The target was the Gcp-like domain-containing protein from Cyanophyceae.

Target sequence: MTTGFALALHTTTTKLELTIAEVVQDSPTYILHRQRSWELGRELSARLHDCLILFMADSTNPIAWDDLVFLAIATGIGSFTGTRIGVVVARTLSEQLNIPVYGVDCEAIVSWSQQTGLPQSLGESLLAIAHDRWQQGVCSSWQDVLPIYEYSEE

Starting minibinder sequence: SKSIKSFNAAVTKEMKKELGINTVKDYIKKIAELPDKEFDEAYTKVLRIVYKKMLEIAREEKAEQQ

This is the structural model for those sequences.
Amino acid sequence: MTTGFALALHTTTTKLELTIAEVVQDSPTYILHRQRSWELGRELSARLHDCLILFMADSTNPIAWDDLVFLAIATGIGSFTGTRIGVVVARTLSEQLNIPVYGVDCEAIVSWSQQTGLPQSLGESLLAIAHDRWQQGVCSSWQDVLPIYEYSEE
Amino acid sequence: SKSIKSFNAAVTKEMKKELGINTVKDYIKKIAELPDKEFDEAYTKVLRIVYKKMLEIAREEKAEQQ
């Protein structure tokens, strides 16, 4: 039975949203552990990495990187630079930690929030979607997670 | 605080050695104008250095407490 933490990164707007939850494999529920957002505007890409390091190491209850069991990343569409930076960060963490990363497009995140009526932040919705995929045993390699810069015409 | 300071110093040392750069923030701003592929490669290279060092420090501290 796998127990650990999940980290979700939402970087496609002017806000950096970081969400971490305690998760247990084969359990349909998770416990939100920490959430923080920063209104960074144009500084998001420059500040993302530093904010992430402080988020994990912050306070009286730091979270060990090796206790992460999966990652979630918003893949767009949104800020071009913010999306690209976030995807690179998430892919590189997944590679170095050897854990899955789940890419979720922003439309799916918004639809989740609307459908459930529960989580209000984009980061919480992102984490919830990735948690469902992780519980279903969806295999997801960092090589397959790519940013989405534009929607196709309908 | 002392751990974060020591971590940042180690990362800065490796970045200077491997890439010839002084700060992560300034480097990211500098590479932001590169074509997408070159940007991704450069940023990934920086992050690999950072995360490798981060994990080394964390694992060494855990081993020393054993």

All the structures and outcomes described here came from computation, not from an assay.

The first trial introduced D36N and K62R into helix 3 of the starting binder. Asp36 had packed against target Phe80 and formed a salt bridge with target Arg84, while Lys62 had no steady partner. Once these mutations were made, the predicted interaction was strengthened, and this design became the reference for comparison. Asn36 lay against Arg84, and Arg62 formed a salt bridge with target Asp67. The longer reach of arginine may have helped, although neither mutation was tested alone.

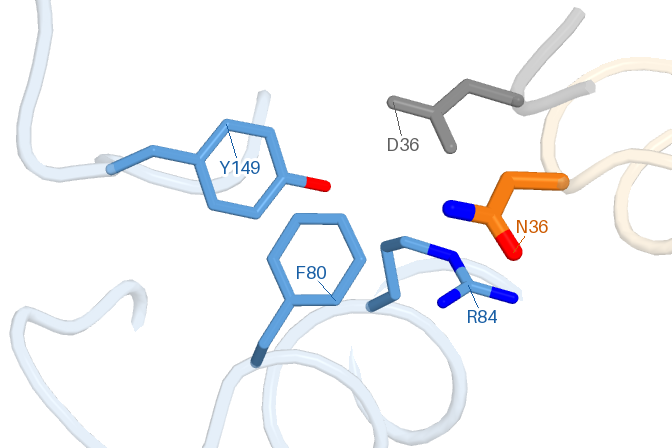
D36N is shown with target Phe80, Arg84 and Tyr149, with the old side chain gray, the new one orange and target residues blue. Dashes in these pictures mark polar contacts in a single prediction; the text follows the consensus of the predictions, so the two can differ.

Trial 2 combined I28K and A32D in helix 2 with A42I in helix 3. Only Ile28 had made steady contact, against target Ala46. Per the model, the combination probably enhanced recognition of the target, and it became the reference. Asp32 hydrogen-bonded to target Thr81, Lys28 grazed target Arg42, and Ile42 made no lasting contact. Binder residues 6 to 8 gained hydrogen bonds around target Ser45 and Asp50, while binder Lys25 left the like-charged target Arg47. The benefit may therefore have come from a broader resettling of the binder.

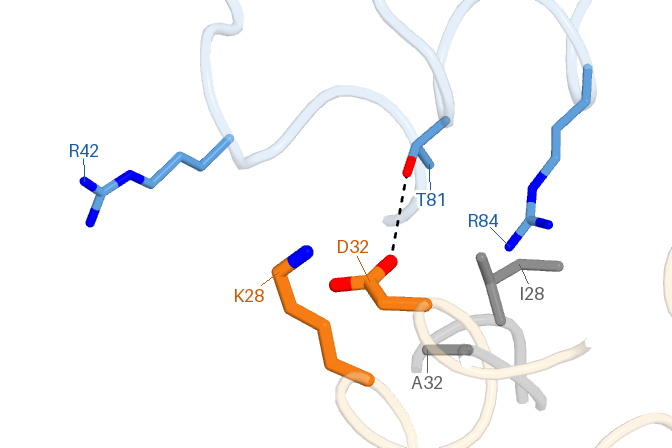
I28K and A32D are shown with target Arg42, Thr81 and Arg84, with the old binder laid onto the new pose.

Trial 3 made Y43F, K52V and R62D in helix 3. Tyr43 had hydrogen-bonded to target His49 and packed against it, Ile85 and Val88. The Lys52 backbone had bonded to target Gln96, and Arg62 had paired with Asp67. Once the mutations were introduced, the modelled interaction weakened sharply, so the reference stood. Phe43, lacking the hydroxyl, kept only Ile85 and Val88. Val52 merely rested on Gln96, and Asp62 made no salt bridge. With three polar links gone, no single loss could be blamed.

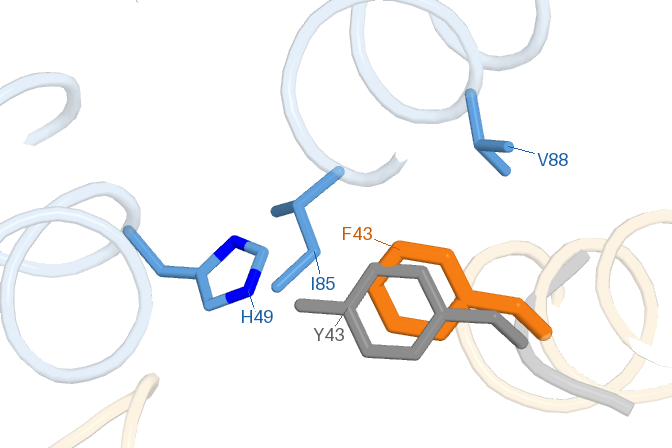
Y43F is shown with target His49, Ile85 and Val88.

Trial 4 brought together F7Y, I31L and Y51L, one in each helix. Phe7 had packed on target Ile53, and the Ile31 backbone had bonded to Arg84. Tyr51 had hydrogen-bonded to His49 and touched target Leu52, Val89 and Leu93. With these changes, the predicted interaction was preserved at about the level of the reference, which was retained. Tyr7 added contact with His49, Leu31 kept the backbone bond, and Leu51 lay on target Thr92 and Leu93. A smaller hydrophobic residue apparently sufficed at position 51.

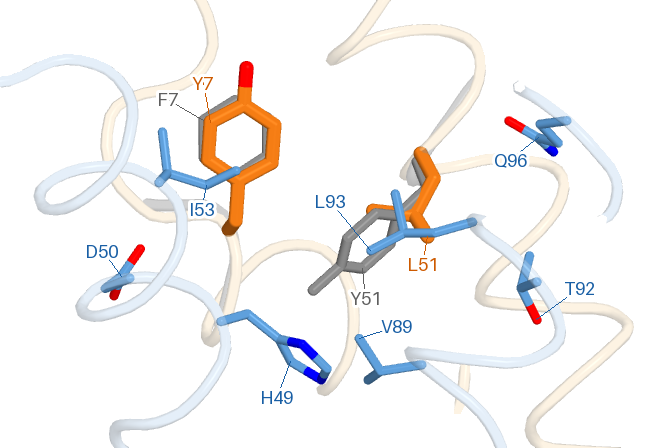
Y51L and F7Y are shown with target His49, Asp50, Ile53, Thr92 and Leu93.

Trial 5 paired L55V with R62N. In helix 3, Leu55 had packed on target Trp65 and Leu97, and Arg62 had reached target Ala64 and Asp67. According to the model, the pair probably impaired recognition, and it was dropped. Val55 kept Leu97 but lost Trp65, while Asn62 only brushed Ala64. Valine was plausibly too short to span this hydrophobic patch, though the missing salt bridge may have contributed.

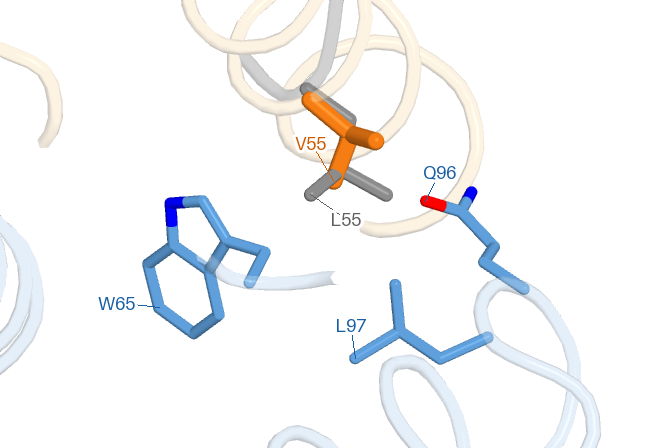
L55V is shown with target Trp65, Gln96 and Leu97.

Trial 6 introduced N8S, D40Y and Y51F. Asn8, in helix 1, had hydrogen-bonded to the target backbone at Ser45, Ala46, His49 and Asp50. Asp40 had only skimmed target Val88 and Tyr149, and Tyr51 had bonded to His49. The computed interaction persisted essentially unaltered, and the reference was kept. Ser8 retained most of the backbone bonds, and Phe51 kept much of the packing without the hydrogen bond. Tyr40 spread over target Arg84, Val88 and Pro147 and bonded to Tyr149, so gains and losses may have balanced.

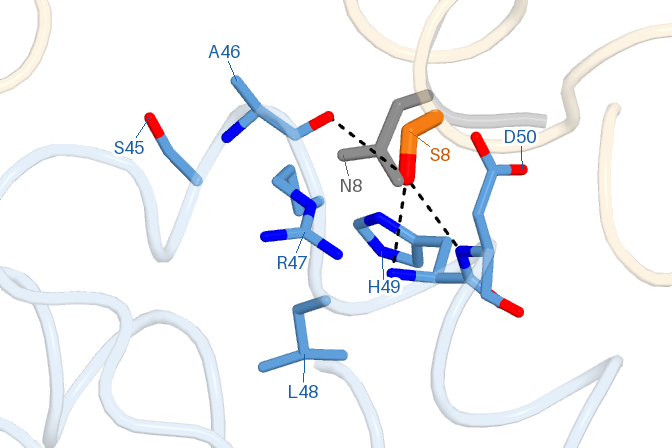
N8S is shown with the target stretch from Ser45 to Asp50.

Trial 7 made F7V, F39M and L47Y. Phe7 had touched Ile53, while in helix 3 Phe39 had lain on Arg84 and Leu47 on target His49, Val88, Val89 and Thr92. The model indicated that recognition was probably left intact, and the reference did not change. Tyr47 kept the leucine's partners and added a hydrogen bond to His49, which suggested room for a ring there. Val7 touched His49 in place of Ile53, and Met39 scarcely reached Arg84.

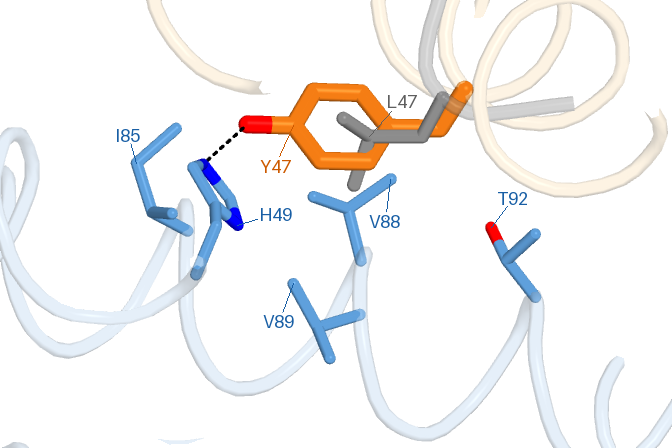
L47Y is shown with target His49, Ile85, Val88, Val89 and Thr92.

Trial 8 combined V11A, R48N and M54Q. Val11, in helix 1, had packed on His49. In helix 3, Arg48 had formed a salt bridge with target Glu95, and Met54 had covered Ile53 and Trp65. Once these mutations were made, the predicted interaction was severely undermined, and they were discarded. Ala11 lost contact, Gln54 lost Trp65, and Asn48 offered only neutral hydrogen bonds to Glu95 and Gln96. Both the reduced hydrophobic packing and the missing charge were plausible causes.

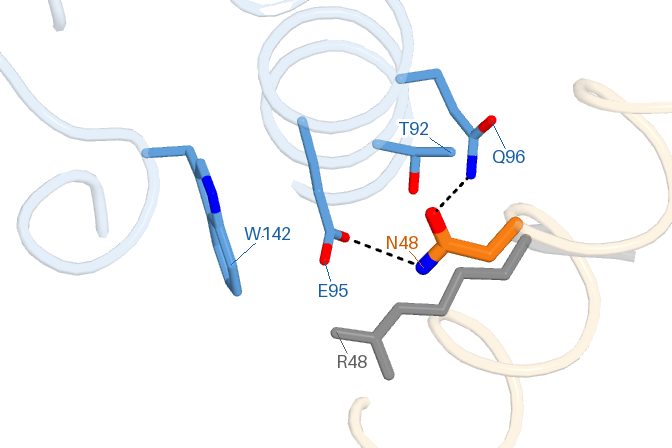
R48N is shown with target Thr92, Glu95, Gln96 and Trp142.

Trial 9 introduced N8H, R48Q and R59V. Asn8 had held the target backbone around Ala46, and Arg48 and Arg59 of helix 3 had paired with target Glu95 and Asp66, respectively. Per the model, the set probably impaired recognition greatly, leaving the reference in place. The bulkier His8 lost most of the asparagine's hydrogen bonds, and both salt bridges disappeared. A second steep fall without Arg48 suggested that Glu95 favored a positive partner, although other mutations were present each time.

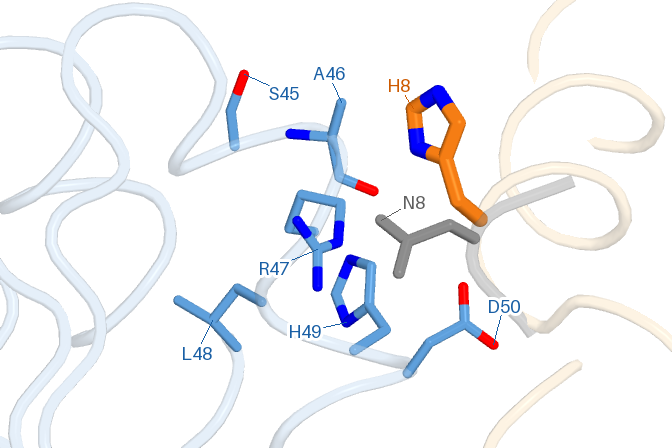
N8H is shown with target Ser45, Ala46, His49 and Asp50.

Trial 10 made F7L, N8A and Y51F. The original residues had supplied, respectively, packing on Ile53, bonds to the target backbone and a hydrogen bond to His49. After these substitutions, the modelled interaction remained much as before, and the reference stayed. Leu7 touched His49 and Ile53, Phe51 preserved a hydrophobic footprint, and Ala8 kept only a bond from its backbone to Asp50. The many side-chain bonds of Asn8 thus seemed dispensable when a small residue took its place.

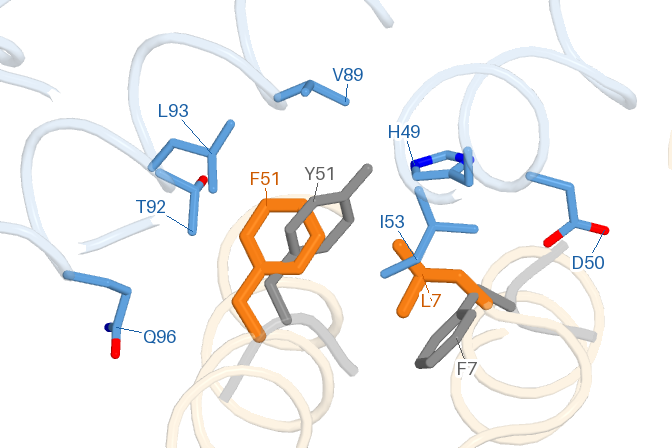
Y51F and F7L are shown with target His49, Asp50, Ile53, Val89 and Leu93.

Trial 11 combined T12I in helix 1, K25E in helix 2 and L55M in helix 3. Thr12 and Lys25 had no steady partners, whereas Leu55 had packed on Trp65 and Leu97. Once the mutations were made, the predicted interaction was strengthened, and this design became the reference. Met55 kept both partners and added Gln96, perhaps through its longer, flexible side chain. Binder Tyr27 also engaged target Ser45. Ile12 and Glu25 made no steady contacts, but indirect contributions could not be excluded.

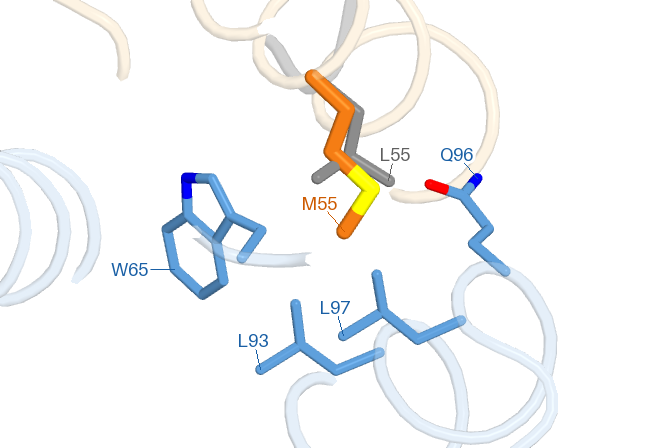
L55M is shown with target Trp65, Leu93, Gln96 and Leu97.

Trial 12 introduced K28R, D32Q and L47T. In the new reference, Lys28 had formed a salt bridge with target Glu43, Asp32 had bonded to Thr81, and Leu47 had packed on His49, Val88, Val89 and Thr92. By the model's account, these mutations probably impaired recognition, and none was kept. Arg28 and Gln32 lost their partners, and Thr47 touched only Val88 and Thr92. The cost may have lain in freeing helix 2 from these links or in placing a polar group among the target's valines.

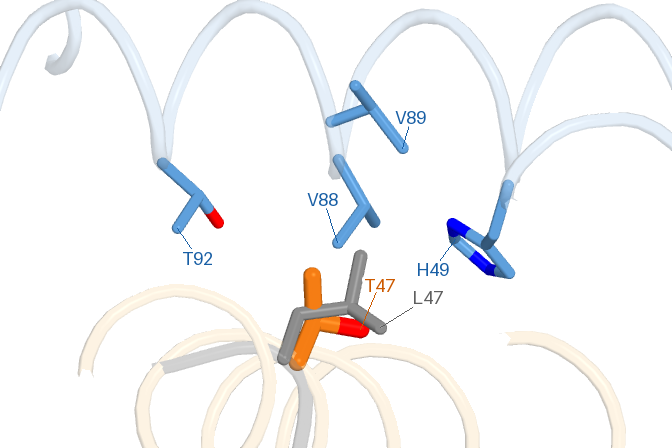
L47T is shown with target His49, Val88, Val89 and Thr92.

Trial 13 made Y51F, R59K and R62K along helix 3. Tyr51 had bonded to His49, and the arginines had paired with Asp66 and Asp67. Once these were introduced, the computed interaction weakened, so the reference was retained. Phe51 kept most of its packing, but neither lysine found a steady partner. Because Y51F had been tolerated twice, the joint loss of the salt bridges was the likelier cause. Lysine preserved the charge but lacked arginine's reach and broad guanidinium group.

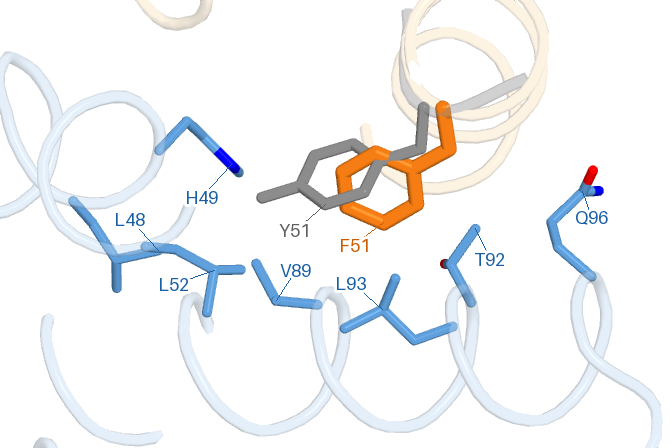
Y51F is shown with target His49, Leu52, Val89, Thr92 and Leu93.

Trial 14 combined V11F, L47I and R62D. Val11 had touched His49, Leu47 had lain between His49 and the target helix bearing Val89, and Arg62 had paired with Asp67. The predicted interaction was preserved at roughly the level of the reference, which stayed in place. Phe11 still met His49, Ile47 kept only Val88 and Thr92, and Asp62 lost the salt bridge. New packing by binder Ile4 and Phe7 may have compensated. Arg62 therefore appeared dispensable here, which shifted suspicion in trial 3 toward Y43F and K52V.

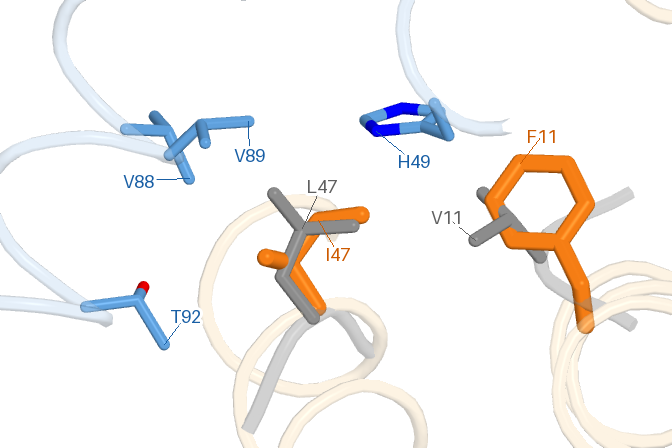
L47I and V11F are shown with target His49, Val88, Val89 and Thr92.

Trial 15 introduced F7W, I31L and N36Y. Phe7 had packed on Ile53, Ile31 on Ser45 and Ile85, and Asn36 on Phe80 and Tyr149 while hydrogen-bonding to Arg84. Per the model, recognition was probably left intact, and the reference was unchanged. Trp7 added His49, Leu31 kept Ile85 and its backbone bond to Arg84, and Tyr36 retained both aromatic partners without the hydrogen bond. These sites seemed accommodating, though extra bulk brought no net gain.

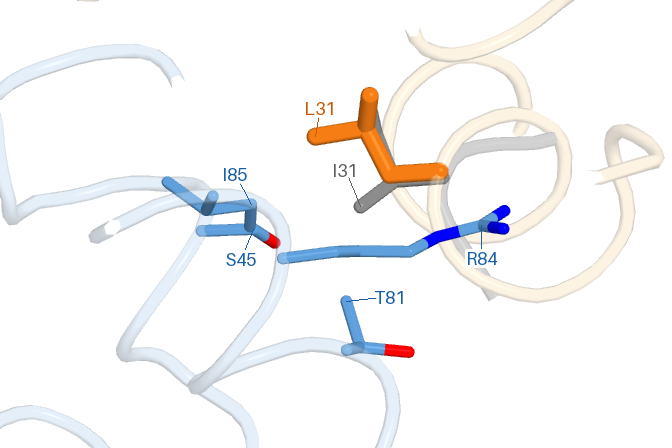
I31L is shown with target Ser45, Thr81, Arg84 and Ile85.

Trial 16 made F7A, M55I and R59S. Phe7 had touched Ile53, Met55 had covered Trp65, Gln96 and Leu97, and Arg59 had paired with Asp66. With the mutations in place, the modelled interaction persisted about as before, and the reference remained. Ala7 lay on His49, and Ser59 made no steady contact. Ile55 kept all three partners, unlike the earlier valine, supporting the inference that reaching Trp65 mattered. Losing Arg59 seemed tolerable while Arg62 remained.

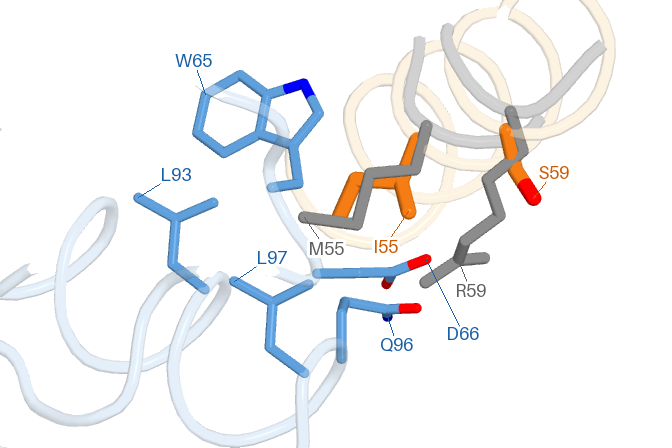
M55I and R59S are shown with target Trp65, Asp66, Gln96 and Leu97.

Trial 17 combined K28T, F39V and Y43W. Lys28 had paired with Glu43, Phe39 had packed on Arg84, Ile85 and Val88, and Tyr43 had bonded to His49. Once these mutations were made, the predicted interaction was badly undermined, and they were set aside. Thr28 lost contact, Val39 only grazed Arg84, and Trp43 left His49 while gaining Thr81 and Arg84. As in trial 3, a steep fall accompanied the loss of the tyrosine's link to His49, though the other losses could also have counted.

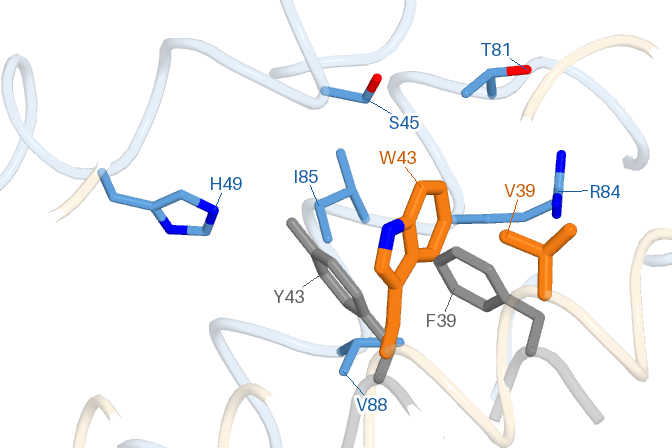
Y43W and F39V are shown with target His49, Thr81, Arg84, Ile85 and Val88.

Trial 18 introduced L34V, F39Y and K52N. Leu34, in the loop before helix 3, had bonded through its backbone to Arg84, as Lys52 had to Gln96. Phe39 had packed on Arg84, Ile85 and Val88. The model indicated that recognition was probably much impaired, and the reference stood. Both backbone bonds vanished, and Tyr39 kept only Arg84. Its hydroxyl may have suited the nonpolar patch poorly, or valine and asparagine may have disturbed the binder's local shape.

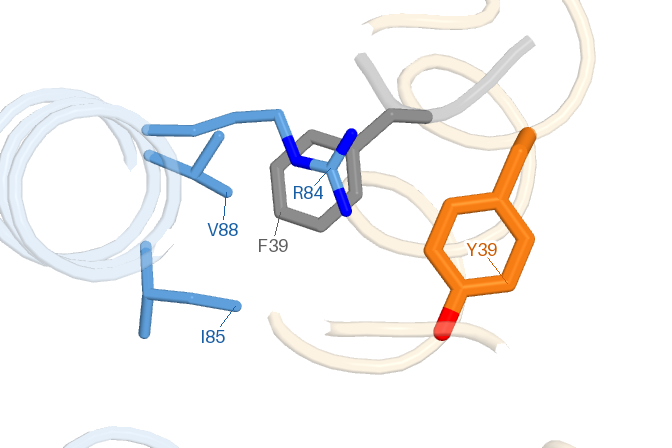
F39Y is shown with target Arg84, Ile85 and Val88.

The best design overall was that of trial 11, carrying T12I, K25E, I28K, A32D, D36N, A42I, L55M and K62R. Its interface was confidently modelled, and it was predicted to bind far better than the starting design.

Final sequence: SKSIKSFNAAVIKEMKKELGINTVEDYKKKIDELPNKEFDEIYTKVLRIVYKKMMEIAREERAEQQ

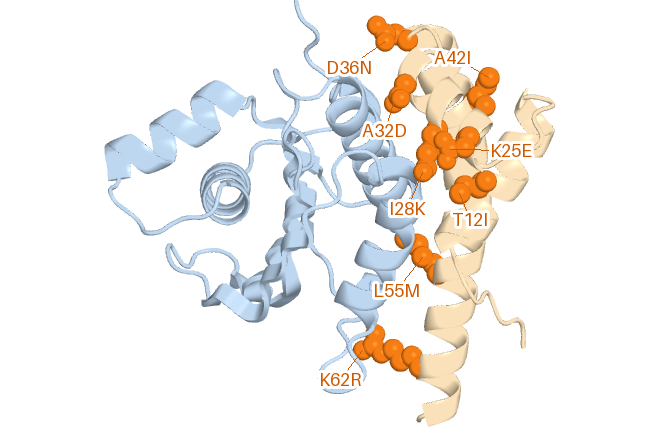
The whole final complex is shown with the target pale blue, the binder pale orange and the side chains that differ from the start as orange spheres.

The predictions favored a binder whose helix 3 laid hydrophobic side chains across the target, though all mutations were tested in groups. Binder Phe39 and Tyr43 covered target Ile85 and Val88, with the tyrosine also bonding to His49. Positions 47 and 51 accepted aliphatic or aromatic residues against the surface from Val88 to Leu93. Position 54 was best left as methionine, and position 55 suited a hydrophobic residue large enough to reach target Trp65.

Around this core, the predictions favored binder Arg48 opposite target Glu95, at least one arginine at 59 or 62 facing Asp66 or Asp67, and Lys28 and Asp32 beside Glu43 and Thr81. Position 7 was permissive, and position 8 accepted asparagine or smaller residues. Changes to avoid were those found only in designs predicted to be weaker: replacing Tyr43, Arg48, Lys28 or Lys52, putting polar residues at 54 or threonine at 47, using valine or tyrosine at 39, shortening position 55 to valine, and exchanging both Arg59 and Arg62 for lysine.